Interviewer: The target is the FAD assembly factor SdhE from Sulfuricella: MISEEENSVGDLTPCPSPLTHHSRIRWDCRRGMLELDIVLARFMEQNFERLTQQEVEAFKELLAYSDPDLWGLLQSTDTGVDDNVRKVLLLLRQY

The starting minibinder is: MIAEVYRLLDRGDADGVVRLIDSLDPESEEPEDAFMAAILKAYRLGRREMALSFARLRLESLERRDIDSYYGRKQYRHYSNMVRQLEQ

Predicted complex (target, then binder):
């Protein structure tokens, strides 16, 4: 008998989704860790629309981190990060 | 709309938030934005049980919809994680 891959689970829709590139970023900001969700929601509301394209790419790289790693970066001041990442981290840390 | 959510929560009026959400177009993105604002604001106010109630209510509303899409499952996972954190 076949190994039935429930191909329908999780991979059945290539996403021609009404979600735009920016909407996907908004979704990636929703992590389920409340402390991060607060920081990311404020950033999306106050800062995201003013980012340069290079800063948007830097933000996307940060969103690829795990929750503990991203939270750790936000609590750290000593990183060897490039200028675009540094700029985004500074904006994320605004109160 | 979000400002009204905040104003109601500053007064502790959780039922007012539910009524406001029920008045929104369910086919728009507004209910999602209102739920997120309510959960995060209640949490910031130290109202852990209120935040939990909103997160559970959002999960219930998602269960009544078809959640077999990629985005529906992502929403469900997100709010499930919030519920787990708030229950601890």

Every structure and every effect on binding here comes from computation, not from experiment.

Does the M36Y variant bind the target more tightly than the starting design?

Designer: Yes, it is predicted to bind much more tightly. Met36, on the binder's third helix, rests against target Arg30. Tyrosine keeps that contact and also reaches target Asp37, packing and hydrogen bonding there. That extra reach plausibly helps, though the binder also shifts and its His78, Asn81 and Met82 lose some packing. This candidate becomes the reference, the design we build on and compare against.

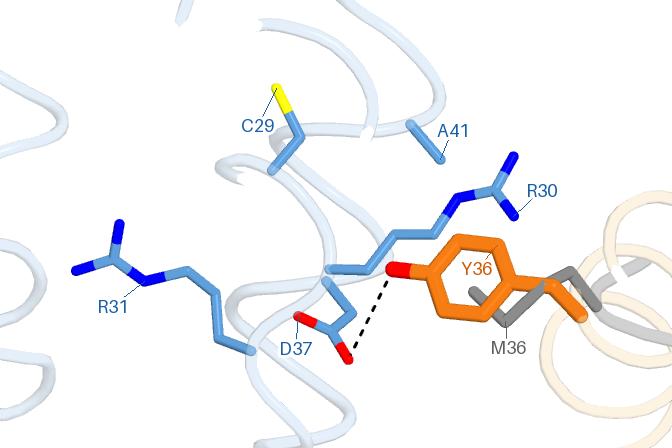
M36Y is shown near target Arg30, Asp37 and Ala41, with the old side chain gray, the new one orange and target residues blue. Each close-up shows one of several predicted models, with close polar atoms joined by dashes; the text follows the consensus of the predictions, so the two can differ.

Interviewer: Do E29Y and L40F together improve recognition of the target?

Designer: No, predicted recognition worsens sharply. On the third helix, position 29 trades a salt bridge with target Arg26 for contact with target Pro18, while Phe40 spreads beyond the target's Asp37 and Ile38 to Leu34 and Ala41. The binder moves, gaining contacts with target Glu45 but losing its Tyr43 hydrogen bond to target Glu35. Neither mutation can be blamed alone, and both are dropped.

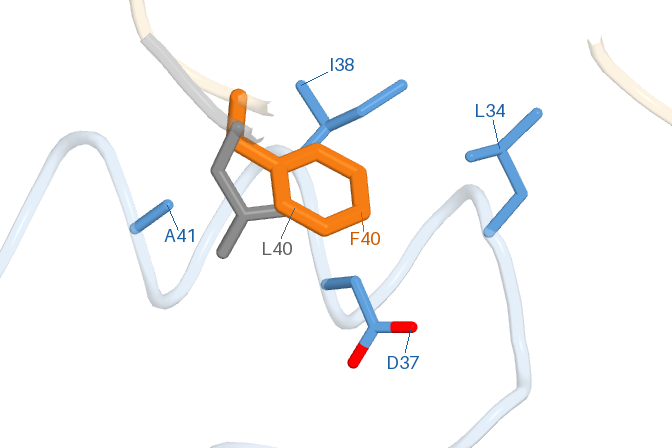
L40F is shown with target Leu34, Asp37, Ile38 and Ala41, the old binder overlaid on the new pose.

Interviewer: Should the pair E32L and D33S be avoided?

Designer: Yes, modelled binding drops steeply. Both of these third-helix acids form salt bridges with target Arg30, and Asp33 also pairs with target Arg26. Leucine only grazes the target, serine offers just a hydrogen bond to Arg30, and binder Glu29 loses its bridge too. Removing negative charge opposite these arginines is the likely cost.

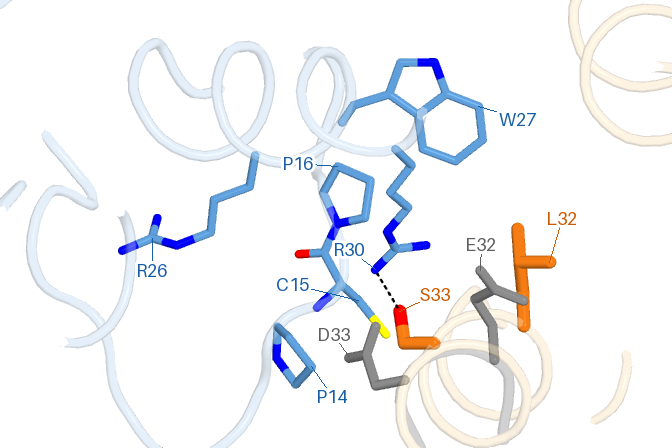
E32L and D33S are shown with target Arg26, Trp27 and Arg30.

Interviewer: In your view, does Q85L make the binder stick better?

Designer: No, it is expected to make binding far worse. Gln85, on the binder's fifth helix, lies against target Leu34 and hydrogen bonds to its backbone and to target Glu35. A leucine side chain cannot make those bonds, which may explain the loss, but this candidate cannot be placed reliably on the target.

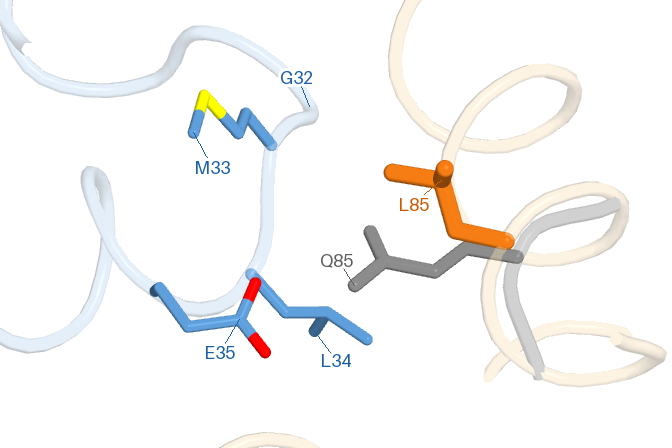
Q85L is overlaid on the earlier design's pose, beside target Gly32, Met33, Leu34 and Glu35.

Interviewer: What consequence does L86V have for binding?

Designer: Predicted binding becomes much weaker. Leu86, near the end of the binder's fifth helix, makes a hydrophobic contact with target Leu34, which the shorter valine scarcely reaches. Being nonpolar is apparently not enough here without the length to span the gap.

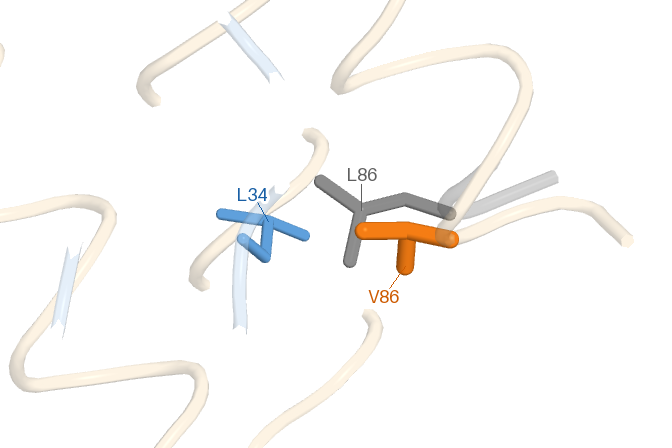
L86V is shown with target Leu34, the old binder overlaid on the new pose.

Interviewer: Is the Y6R variant going to bind the target worse?

Designer: No, it is predicted to bind better. Tyr6, on the binder's first helix, only brushes target Glu45, whereas arginine forms a salt bridge with it. A long, positive side chain seems well matched to that acid. Y6R joins M36Y in the reference.

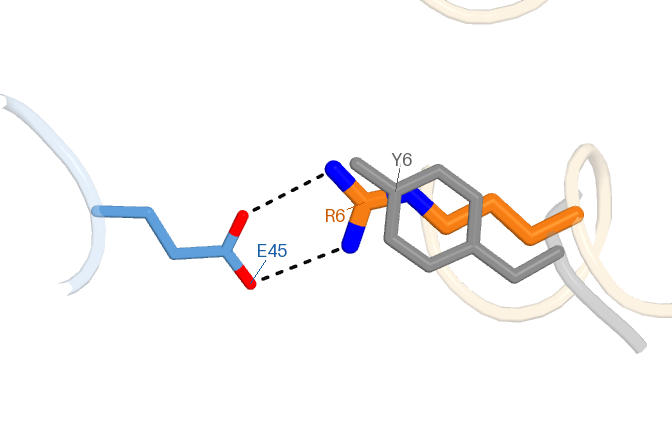
Y6R is shown with target Glu45.

Interviewer: Does the R6Q variant bind more tightly than this reference?

Designer: No, computed binding is weaker. Neutral glutamine gives up the bridge to target Glu45 and finds no lasting contact instead, which supports the idea that charge matters here. Farther away, binder His78 also loses a hydrogen bond to the backbone of target Arg31. Arg6 stays.

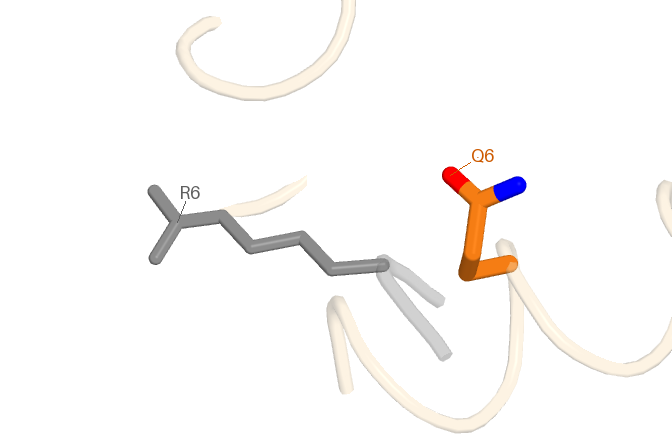
R6Q is shown with the old binder overlaid on the new pose and no target residue near enough to draw.

Interviewer: Does Y71M confer improved recognition?

Designer: No, predicted recognition is essentially unaffected. Tyr71, on the binder's fifth helix, leans on target Trp27, and methionine does likewise, so an aromatic ring appears optional. Binder His78 again loses its bond to the target's Arg31 backbone, without evident cost. The reference keeps tyrosine.

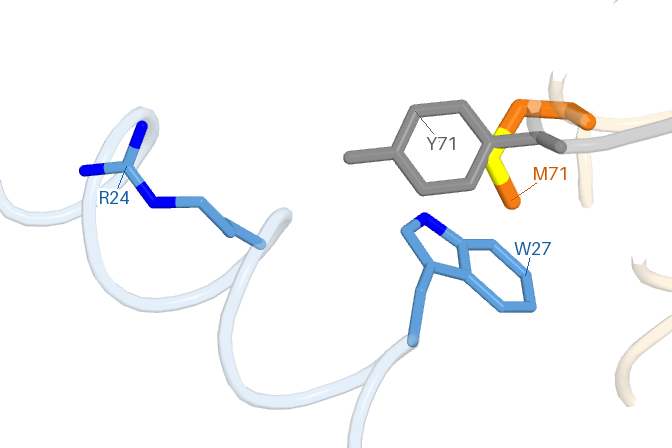
Y71M is shown with target Arg24 and Trp27.

Interviewer: Should H78N combined with M82Y be avoided?

Designer: No, it boosts predicted binding, and both fifth-helix mutations enter the reference. Like histidine, Asn78 sits against the target's Arg31 and Gly32 and hydrogen bonds to its Arg30 backbone, though the bond to Arg31 goes. Met82 touches the target's Gly32 and Leu34; tyrosine also covers Met33 and Asp37, and hydrogen bonds to that aspartate in place of binder Tyr36. Meanwhile, binder Lys74 exchanges a salt bridge with target Asp28 for a bond to the Arg30 backbone. The pair may fit this target loop more closely, but their contributions cannot be separated.

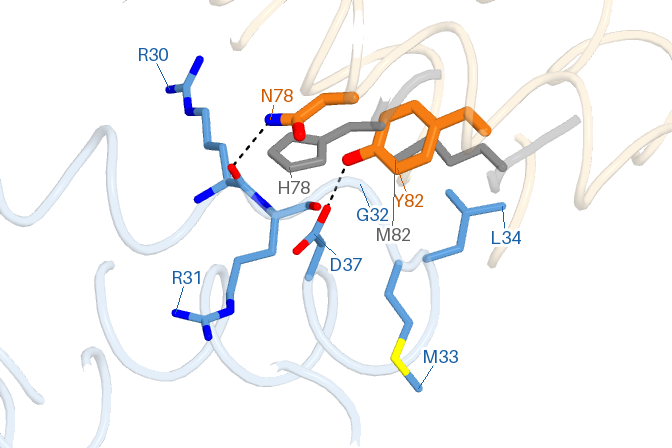
H78N and M82Y are shown with target Arg30 through Leu34, and Asp37.

Interviewer: Would you say E32L on its own makes the binder stick better?

Designer: No, it makes modelled binding far worse. Binder Glu32 lies against target Trp27 and pairs with target Arg30, while leucine hardly meets that arginine. The bridge from binder Arg6 to target Glu45 also disappears. So this mutation is damaging even without D33S, probably because the charge is gone.

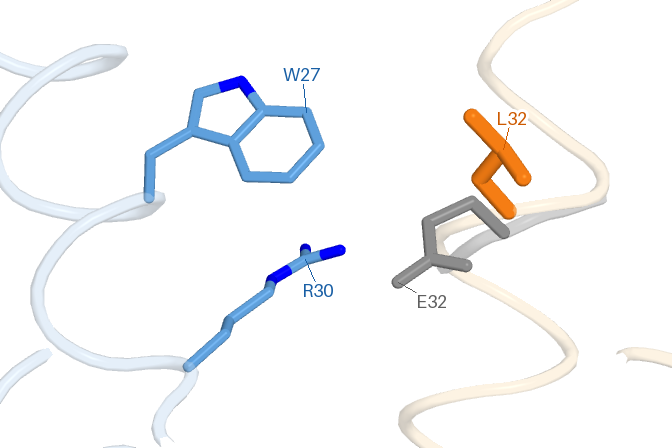
E32L is shown with target Trp27 and Arg30.

Interviewer: What do Y70L and L86E together do to binding?

Designer: It becomes much weaker in the prediction. On the binder's fifth helix, Tyr70 has no persistent contact with the target, while Leu86 rests on target Leu34. Placing a charge against that nonpolar side chain is a reasonable suspect, but no dependable bound structure emerges, and Y70L could contribute too.

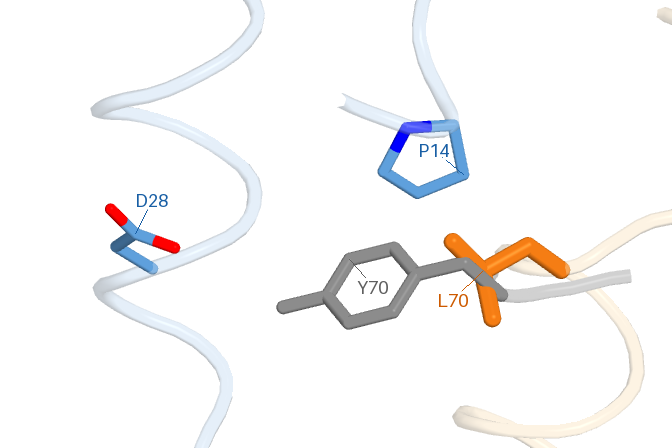
Y70L is overlaid on the earlier design's pose, with target Pro14 and Asp28.

Interviewer: Is the Y82W variant going to bind worse?

Designer: Yes, it is predicted to be far worse. Tryptophan touches the same target residues as tyrosine, keeps the hydrogen bond to Asp37 and adds one to the Gly32 backbone. Binder Tyr36 regains its bond to target Asp37 but leaves target Ala41. These contacts don't explain so large a loss; the bulkier ring may simply fit less comfortably.

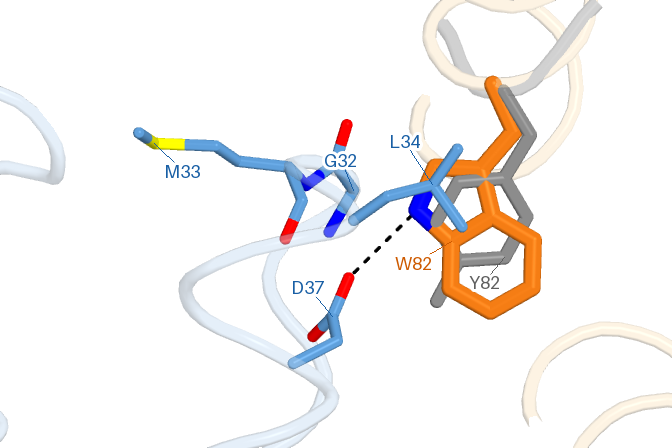
Y82W is shown with target Gly32, Met33, Leu34 and Asp37, the old binder overlaid on the new pose.

Interviewer: Does the D33E variant bind more tightly than the reference?

Designer: No, computed binding is essentially unchanged. Glutamate makes the same salt bridges to target Arg26 and Arg30 as aspartate, perhaps because flexible arginines can accommodate the longer acid. The reference keeps Asp33.

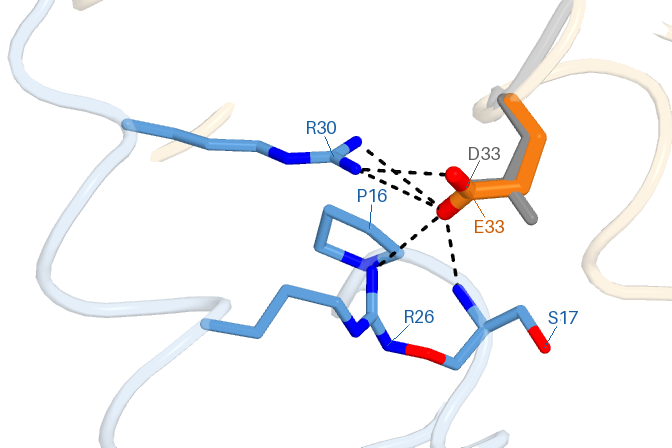
D33E is shown with target Arg26 and Arg30, the old binder overlaid on the new pose.

Interviewer: Does N81S improve recognition of the target?

Designer: No, expected recognition stays about the same. Asn81, on the binder's fifth helix, touches target Gly32, and serine hydrogen bonds to that glycine's backbone instead. Binder Gln85 also gains a bond there while losing the one to target Glu35. The changes may cancel out, and Asn81 remains.

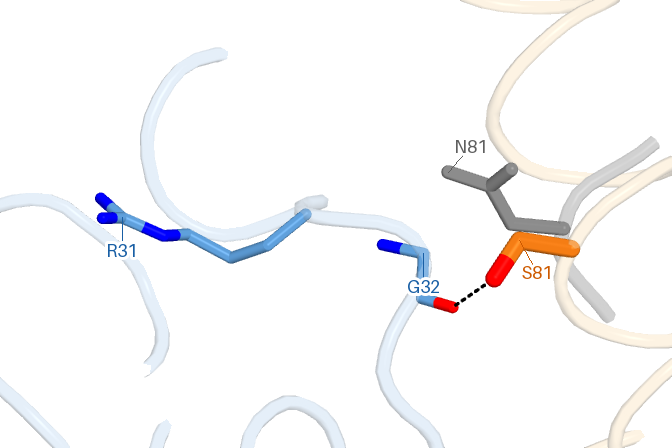
N81S is shown with target Arg31 and Gly32.

Interviewer: Should E29D with E32I be avoided?

Designer: Yes, predicted binding drops. Binder Glu29 pairs with target Arg26, but the shorter aspartate makes no stable contact. Ile32 still touches target Trp27 yet cannot replace glutamate's bridge to target Arg30, and binder Asp33 loses its bridge to Arg26. The thinner charge network is the likely cause, though each mutation's share is unclear.

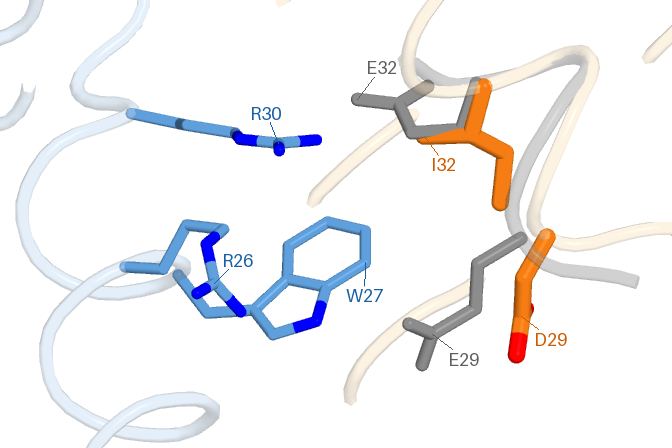
E29D and E32I are shown with target Arg26, Trp27 and Arg30.

Interviewer: What is your view of L40K with Y70M: does the binder stick better?

Designer: No, modelled binding is worse. Binder Leu40 lies against the target's Asp37 and Ile38; lysine touches Ile38 and Ala41, forming no salt bridge with the aspartate. Position 70 has no consistent contact either way. The binder's Glu29 and Asp33 also lose their bridges to target Arg26, and its Tyr36 leaves Ala41, so the harm may be partly indirect. Neither mutation is kept.

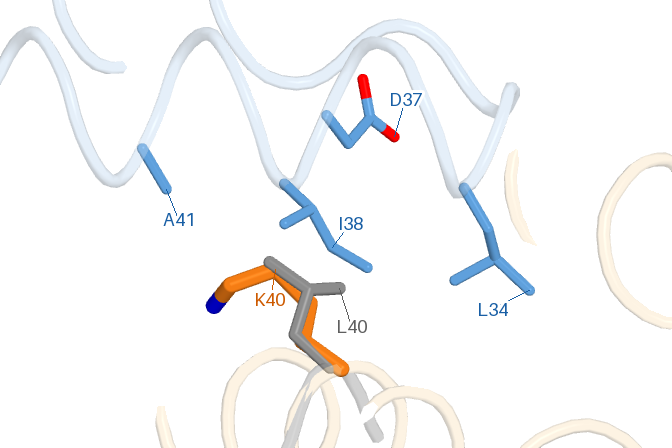
L40K is shown with target Leu34, Asp37, Ile38 and Ala41.

Interviewer: Which design is best overall?

Designer: The one carrying M36Y, Y6R, H78N and M82Y. It is predicted to bind far better than the start, and its interface is modelled with confidence. Its sequence is: MIAEVRRLLDRGDADGVVRLIDSLDPESEEPEDAFYAAILKAYRLGRREMALSFARLRLESLERRDIDSYYGRKQYRNYSNYVRQLEQ

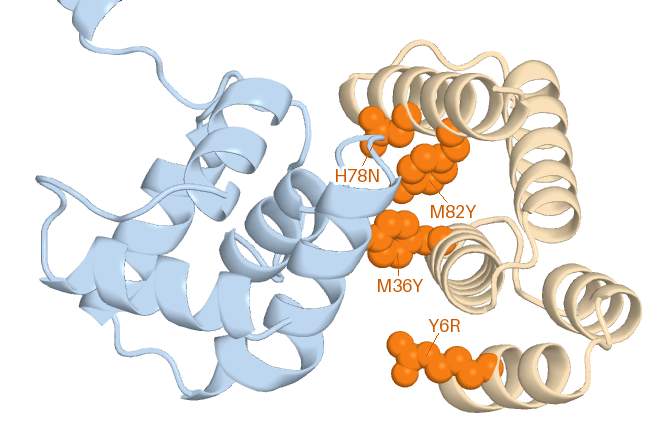
The whole final complex is shown with the target pale blue, the binder pale orange and side chains that differ from the start as orange spheres.

Interviewer: So what does this target want from a binder?

Designer: The predictions favor an interface carried by the third and fifth helices, with complementary charges. That means acids at binder positions 29, 32 and 33, facing target Arg26 and Arg30, plus arginine at position 6 on the first helix, facing target Glu45.

Around the target's loop from Arg30 to Met33 and its nearby Asp37, they favor side chains that both pack and hydrogen bond: tyrosine at 36, and asparagine at 78 together with tyrosine at 82. Against the target's Leu34, Glu35 and Ile38, they favor keeping the binder's Gln85, Leu86 and Leu40; its Tyr43 also sits there but is never varied. Methionine at 71, glutamate at 33 and serine at 81 are each tolerated.

They argue against leucine at 32 or 85, valine at 86 and tryptophan at 82. On the weaker evidence of paired mutations, they also discourage replacing Glu29, removing the charge at 33, putting phenylalanine or lysine at 40, or placing an acid at 86.